A binder for this site on the MaoC family dehydratase from Pseudomonas poae had to solve two chemical problems at once: pairing with exposed strands through backbone hydrogen bonds, and covering hydrophobic side chains interspersed with polar and charged ones.

Target sequence: MSKVRQGNFFEDFSVGMHIQHPTPRTLTEGDRSLYIGLTGSRDAIGSAETVSAALGFEKRPMEDFLVFNIAFGKTVPDISLNAIANLGYADVRFVRPVYAQDTLRVSSDVIGLRETSNGKAGIVYTRSVATNQRNEEVLTWVRWVMIHKRNKDGVSGINVIPSLPQEVAVQHFQALQVNAAAEVMFEATRSHFFGKTTARVSVSII

Starting sequence of the 71-residue minibinder: GIRKVFLDIEAEVVKDENGDDFLVVKATATDEDDDDDDDDKKKSAQFVKPVPGGYFDFDDLVLFLIRLLVF

A model of the two together, with the target as the first chain:
């Protein structure tokens, strides 16, 4: 009898399939400390209570990128355990702040399926939603991932590619009151952009 | 050997109708050795996040994108 979870392969997905990822996750101050220690994050709002309070938050919010990594992780056993490569992310929206002791649940819908151009793998498109313990949405995203096929020589013919936004639209956000005086004080020690900025970063991997 | 990946990042802070600041990001990752015409190998991310008070750190964004698109 096998006790090893095998995950889903490309052929196991169907468009319209709904997946309730089974394991809720409570975020703690330990998660924040570990994230800062591992990444060197300099996010002052999440790291300094005097800053978050000056901006009108009830508590120090968890860093958005930490929340995304935790929520994304809940999808992996069901969606990408047999992944070849993560390909892309679209329409990622941080809808509400997340605080220590909040519990997140994640669900996903399969919104597209296609084979790679050479037919040797499949690509699964999902839309995922993380909700807190009050059933409020905190984070939503679209992601597509290259997944192993059970039969690499099979031909499914499925080619459903979702319509993804080319431009990221700003939408009404429920969570936040902002104190302009804290912004002025904080600007002296950090940088941000006005206008549109492009950059190229070279990453060397050994 | 050494593998090089190029992150191309387009970022902009915009305001919504209430005057609140948001960071809008588009990024792609291209492996130095990949065929530029192979759409199945393109890695990309696009997202919007609130940046209260206009605060965010560009290095934090870059590190997040590296983990998302490179690793």
């Amino acid at each position: 009898m096998s006790k090893v979870r095998q995950g889903n392969f490309f052929e196991d997905f169907s468009v319209g399939m709904h997946i309730q990822h089974p394991t809720p996750r409570t975020l703690t101050e330990g998660d924040r400390s570990l994230y800062i220690g591992l990444t060197g994050s300099r996010d002052a709002i999440g790291s300094a209570e005097t800053v978050s309070a000056a901006l009108g938050f009830e508590k120090r919010p968890m860093e958005d990128f930490l929340v995304f990594n935790i929520a994304f992780g809940k999808t992996v056993p069901d969606i990408s355990l047999n992944a070849i490569a993560n390909l892309g992310y679209a329409d990622v929206r941080f809808v509400r702040p997340v605080y220590a002791q909040d519990t997140l649940r994640v669900s996903s819908d399969v919104i597209g399926l296609r084979e790679t151009s050479n037919g040797k793998a499949g690509i699964v498109y999902t839309r995922s939603v993380a909700t807190n313990q009050r059933n409020e949405e905190v984070l939503t995203w679209v992601r597509w991932v290259m997944i192993h096929k059970r039969n690499k020589d099979g031909v499914s013919g499925i080619n459903v590619i979702p319509s993804l936004p080319q431009e990221v639209a700003v939408q009404h956000f429920q969570a936040l009151q902002v104190n302009a005086a804290a912004e002025v004080m904080f600007e002296a020690t950090r940088s941000h952009f006005f206008g549109k900025t492009t950059a190229r970063v070279s990453v060397s991997i050994i | 050997g050494i593998r090089k990946v190029f992150l191309d990042i387009e970022a902009e802070v915009v305001k919504d109708e209430n005057g609140d600041d948001f960071l809008v990001v588009k990024a792609t990752a291209t492996d130095e050795d990949d065929d530029d015409d192979d759409d199945d190998k393109k890695k990309s991310a696009q997202f919007v996040k609130p940046v209260p008070g206009g605060y965010f750190d560009f290095d934090d964004l870059v590190l997040f994108l590296i983990r998302l698109l490179v690793f």

All structures and binding changes here were computed, and none was checked by experiment. The binder's first and third strands paired with target strands, and its helix lay against target F65, F68, Y89 and V203. Replacement positions always refer to the binder.

## Design 1: position 60

The first replacement was D to Q at position 60, in the helix. The aspartate rested against target S41 and hydrogen-bonded to the backbone of target R42. The design was predicted to bind more tightly and became the current lead. Glutamine kept the S41 contact and hydrogen-bonded to both the backbone and side chain of target T39, probably helped by its longer reach.

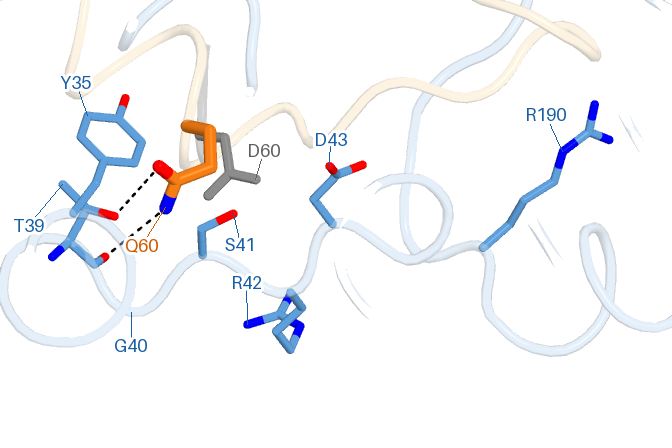
D to Q at position 60 near target T39, S41 and R42, with the old side chain gray, the new one orange and target residues blue. The close-ups each come from a single predicted structure, whose polar contacts are dashed; the description keeps to bonds found in a majority of the models.

## Design 2: positions 43 and 47

Two third-strand replacements came together: K to Q at position 43 and F to Y at position 47. The lysine grazed target N86 and L87, while the phenylalanine sat against target F65 and V92. Predicted binding was greatly reduced. No reliable bound arrangement emerged, and this design alone could not separate the two effects.

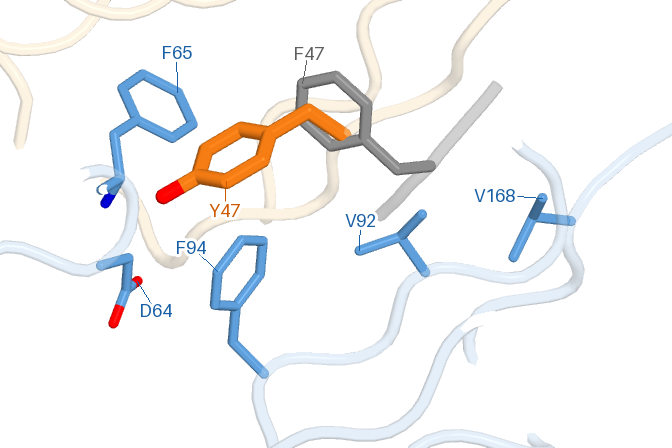
F to Y at position 47, overlaid on the earlier design's pose, near target F65 and V92.

## Design 3: position 7

The replacement was L to M at position 7, whose backbone paired the first strand with target V201. Predicted binding was essentially unchanged, so the current lead stayed. Methionine preserved the pairing and added side-chain contact with V201, apparently an even exchange of hydrophobic residues.

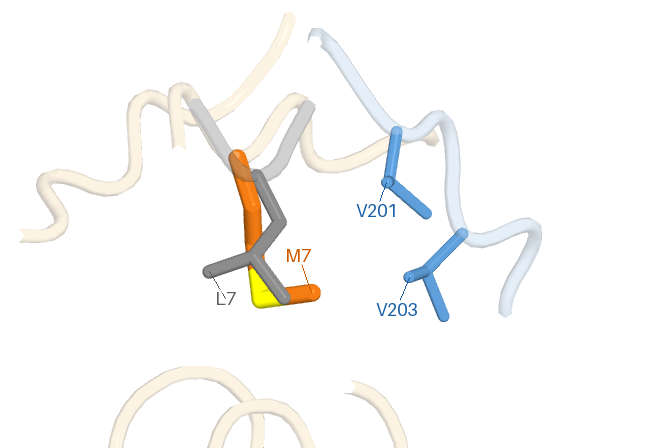
L to M at position 7 beside target V201 and V203.

## Design 4: position 20

Next came D to Q at position 20, a second-strand residue with no consistent target contact. This was predicted to strengthen binding, and the design became the current lead. Glutamine reached target L176. A longer, uncharged side chain probably suited that hydrophobic neighbour better than a short carboxylate.

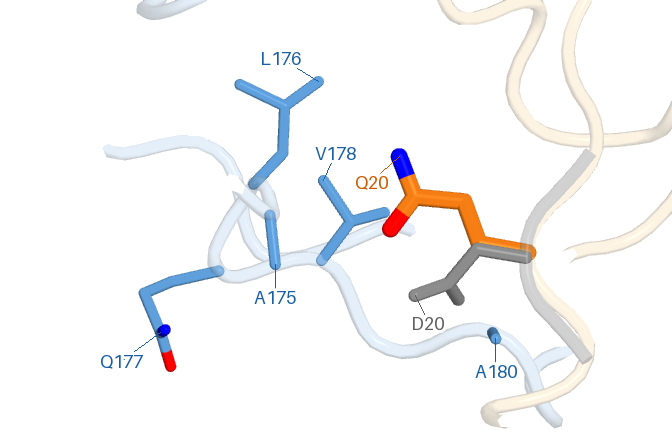
D to Q at position 20 near target L176 and V178.

## Design 5: position 60

Q to E at position 60 altered the glutamine that bonded to target T39 and touched S41. The modelled interface held about level, and glutamine was retained. Glutamate hydrogen-bonded to target Y35 and S41 and contacted Y35 and F65, but approached the negatively charged target E63. These effects may have cancelled, suggesting that length mattered more than neutrality here.

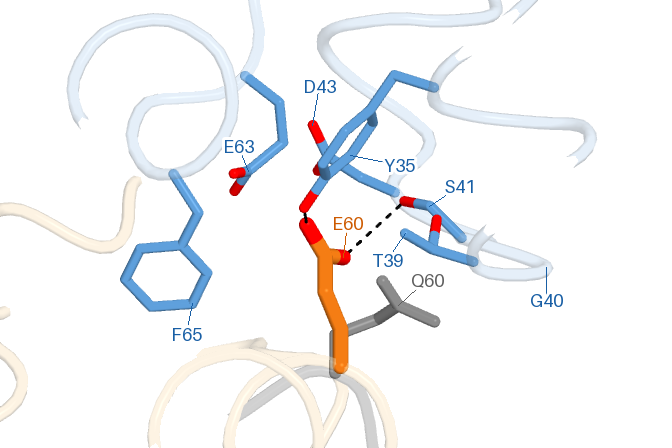
Q to E at position 60 among target Y35, T39, S41 and E63.

## Design 6: position 54

G to W at position 54 changed a loop residue that only brushed target F193. The design was predicted to bind more weakly and was set aside. Tryptophan contacted target A44, F186 and R190 and formed a backbone hydrogen bond with S191, while binder P52 lost target F57. The added contacts did not explain the result; perhaps the loop needed glycine's conformational freedom.

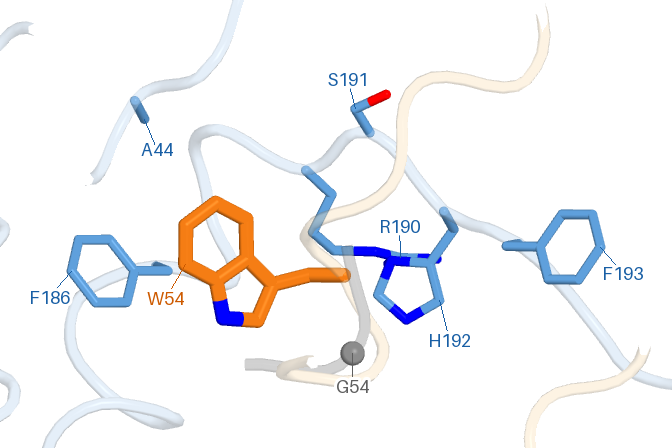
G to W at position 54 near target A44, F186, R190 and S191.

## Design 7: position 67

In the helix, R to Q at position 67 replaced an arginine in marginal contact with target N69. Predicted binding stayed about the same, as did the current lead. Glutamine hydrogen-bonded to N69, so a flexible polar side chain seemed adequate without a positive charge.

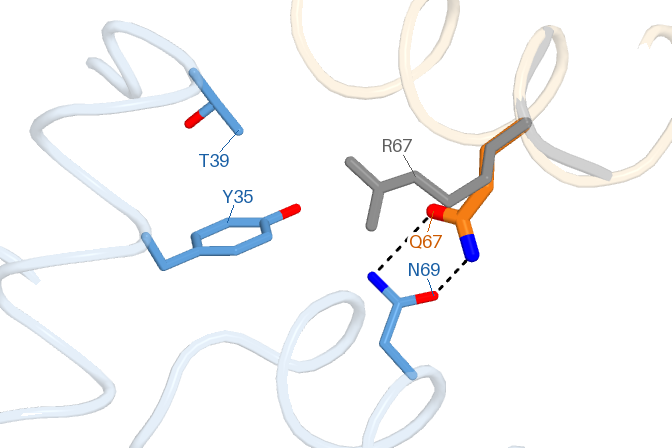
R to Q at position 67 beside target N69.

## Design 8: position 3

R to P at position 3 affected the start of the first strand, where arginine lay against target I205 and shared a backbone hydrogen bond with it. The replacement had little effect on predicted binding and was not kept. Proline lost the packing but retained the bond. It lacks an amide hydrogen, so its carbonyl presumably sufficed.

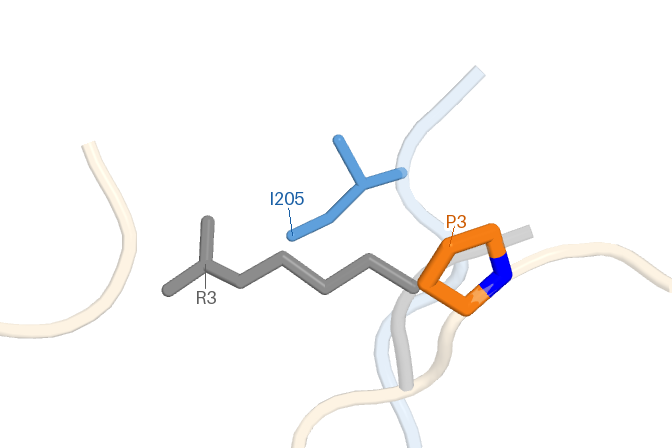
R to P at position 3 beside target I205.

## Design 9: position 22

The replacement F to L at position 22 changed a second-strand ring that covered target V170 and F173. Predicted binding was about unchanged, and phenylalanine stayed. Leucine touched both residues too, suggesting that this patch needed hydrophobic cover but not necessarily a ring.

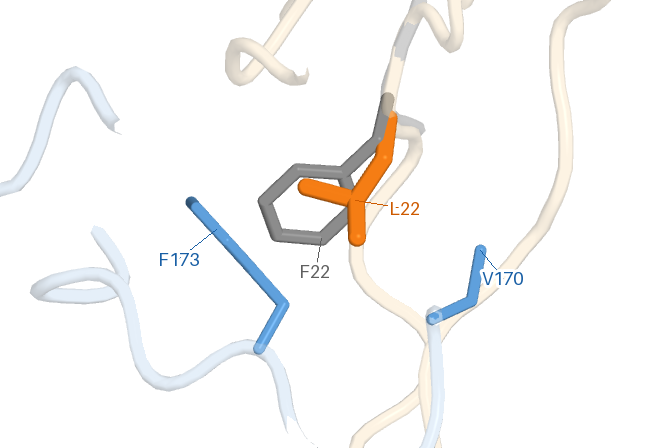
F to L at position 22 against target V170 and F173.

## Design 10: position 7

L to G at position 7 removed the side chain from the residue paired with target V201. The modelled interface deteriorated sharply, and leucine was kept. The backbone bond survived, although binder Q46 and P50 lost some distant contacts. Unlike leucine or methionine, glycine offers no hydrophobic bulk and favors strands poorly, so it may have destabilized this edge of the binder.

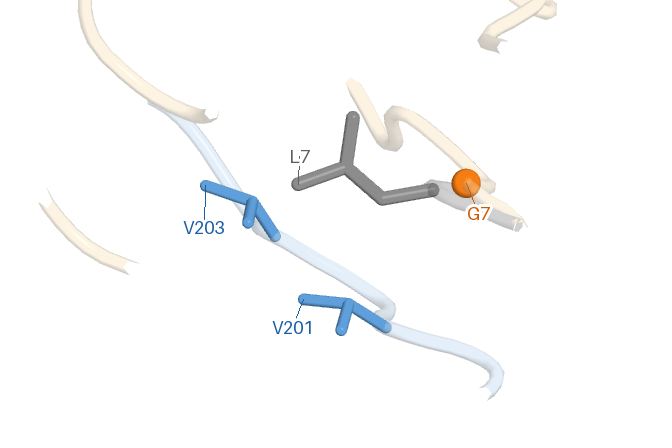
L to G at position 7 beside target V201 and V203.

## Design 11: positions 20 and 41

This design combined Q to M at position 20 with K to F at position 41. The glutamine touched target L176, and the loop lysine skimmed target L87 and M146. Predicted binding was improved, making this the current lead. Methionine contacted target L176 and V178, while phenylalanine settled against target A85 and M146. Both plausibly buried more hydrophobic surface, but neither could be credited separately.

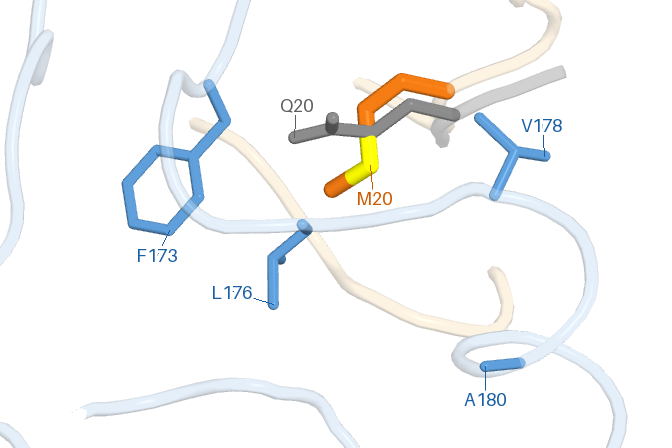
Q to M at position 20 near target L176 and V178.

## Design 12: position 64

F to D at position 64 replaced a helix ring lying against target F65 and F68. This was predicted to weaken binding and was dropped. Aspartate touched only F65, and salt bridges from binder D57 and D59 to target R42 did not compensate. Placing a carboxylate against an aromatic surface probably cost too much in lost hydration.

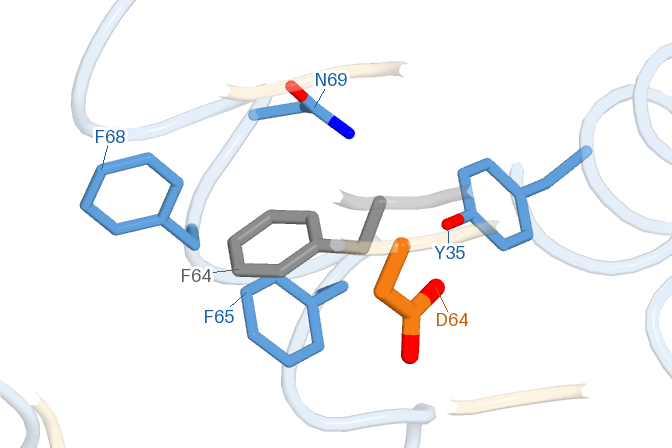
F to D at position 64 beside target F65 and F68.

## Design 13: position 67

Next was R to H at position 67. In the current lead, this arginine hydrogen-bonded to target N69 and lay against F72. The design was predicted to bind more weakly, so arginine stayed. Histidine kept the N69 bond but lost F72. Since the tolerated glutamine also lacked that contact, histidine's rigid ring may simply have fitted less well.

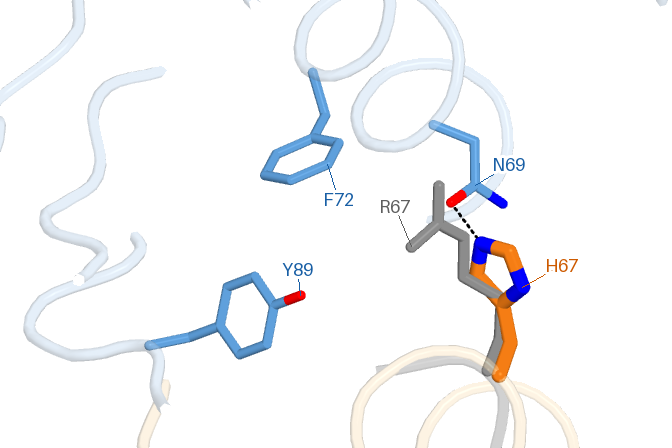
R to H at position 67 near target N69 and F72.

## Design 14: position 64

F to I at position 64 returned to the ring contacting target F65 and F68. The modelled interface neither improved nor deteriorated appreciably, and the current lead remained. Like aspartate, isoleucine touched only F65. Their different outcomes suggested that hydrophobic character mattered more than reaching F68.

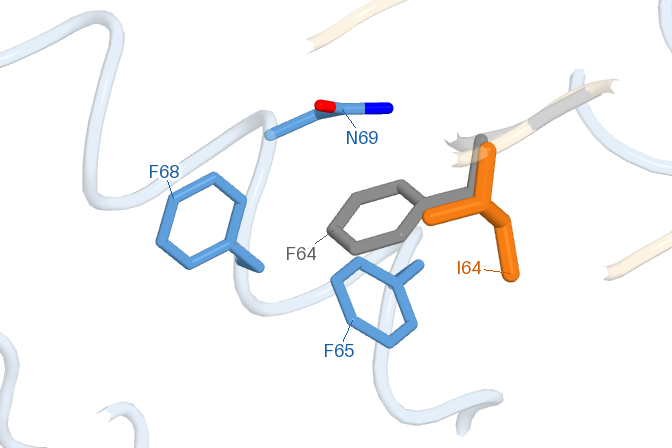
F to I at position 64 beside target F65 and F68.

## Design 15: position 62

V to P at position 62 changed a helix residue resting on target V201. Predicted binding was about unchanged, and the replacement was not adopted. Proline scarcely reached V201, suggesting that this contact was dispensable. Proline often disrupts helices, but may have been tolerated this near the helix's beginning.

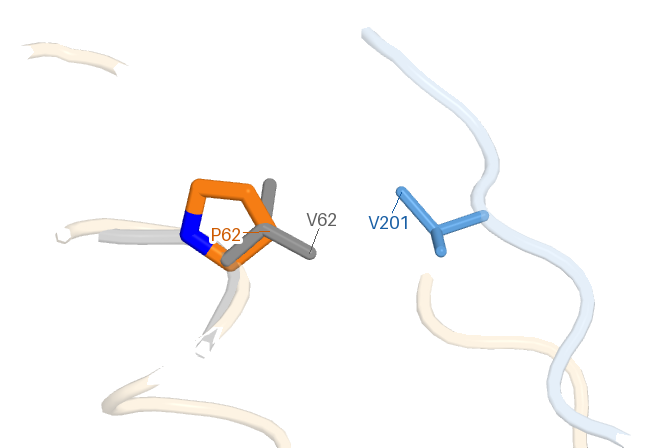
V to P at position 62 beside target V201.

## Design 16: position 47

F to Y at position 47 was made alone, at the ring sitting against target F65 and V92. The design was predicted to bind much more weakly and was discarded. Tyrosine retained both contacts, but binder P50 lost target F94 and binder L69 lost target Y89. The added hydroxyl probably fitted poorly in a snug hydrophobic pocket, which could also account for design 2.

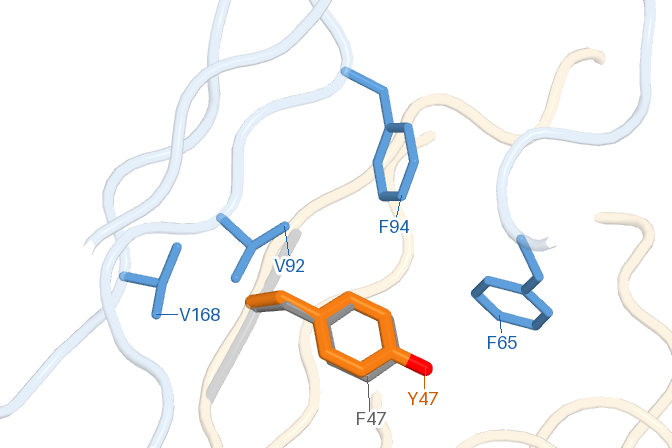
F to Y at position 47 among target F65, V92 and F94.

## Design 17: positions 7 and 61

L to E at position 7 was combined with L to F at position 61. The first leucine paired with target V201, and the second, in the helix, lightly touched target F65. Predicted binding fell steeply, and the current lead stood. No dependable bound arrangement was found. Charge beside target valines or crowding by the larger ring could have been responsible, but neither was isolated.

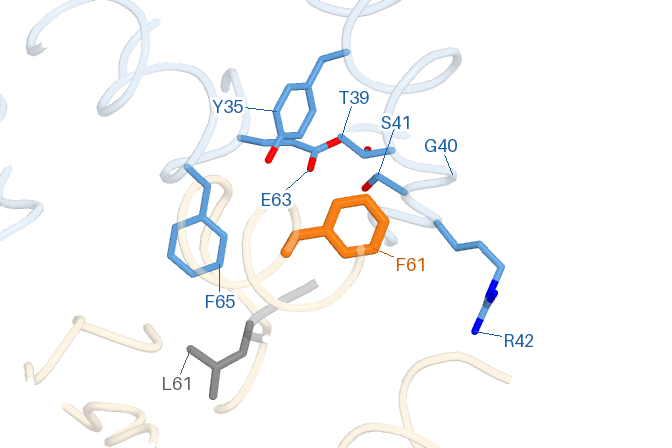
L to F at position 61, overlaid on the earlier design's pose, near target Y35 and F65.

## What the predictions favored

Design 11 was the best overall, carrying M20, F41 and Q60. It had a confidently modelled interface and was predicted to bind far more tightly than the starting design.

Final sequence: GIRKVFLDIEAEVVKDENGMDFLVVKATATDEDDDDDDDDFKKSAQFVKPVPGGYFDFDQLVLFLIRLLVF

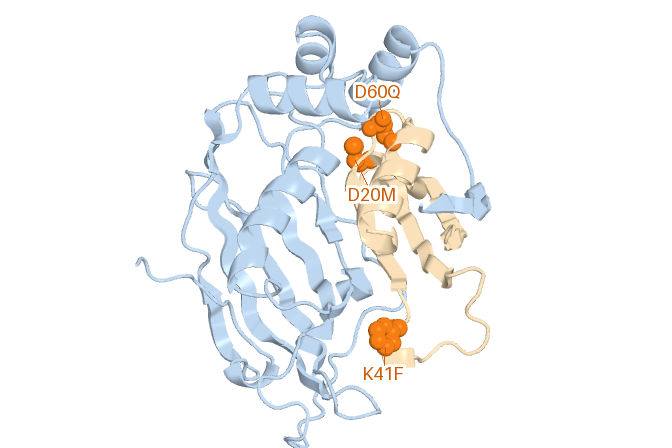
The final complex, with the target pale blue, the binder pale orange and side chains that differ from the start as orange spheres.

The modelled interface rested on backbone pairing of binder residues 3 to 13 with target G195 to I205, and of binder residues 44 to 48 with target L87 to F94. Within that framework, the predictions favored phenylalanine at position 47, leucine or methionine at 7, and hydrophobic side chains at 22 and 64. They also favored methionine at 20 together with phenylalanine at 41, each covering a hydrophobic target patch. Polar positions did best with reach and flexibility: glutamine or glutamate at 60, and arginine or glutamine at 67.

The predictions argued most strongly against tyrosine at 47 and glycine at 7, and against combining glutamate at 7 with phenylalanine at 61. They also disfavored aspartate at 64, histidine at 67 and tryptophan in place of the loop glycine at 54.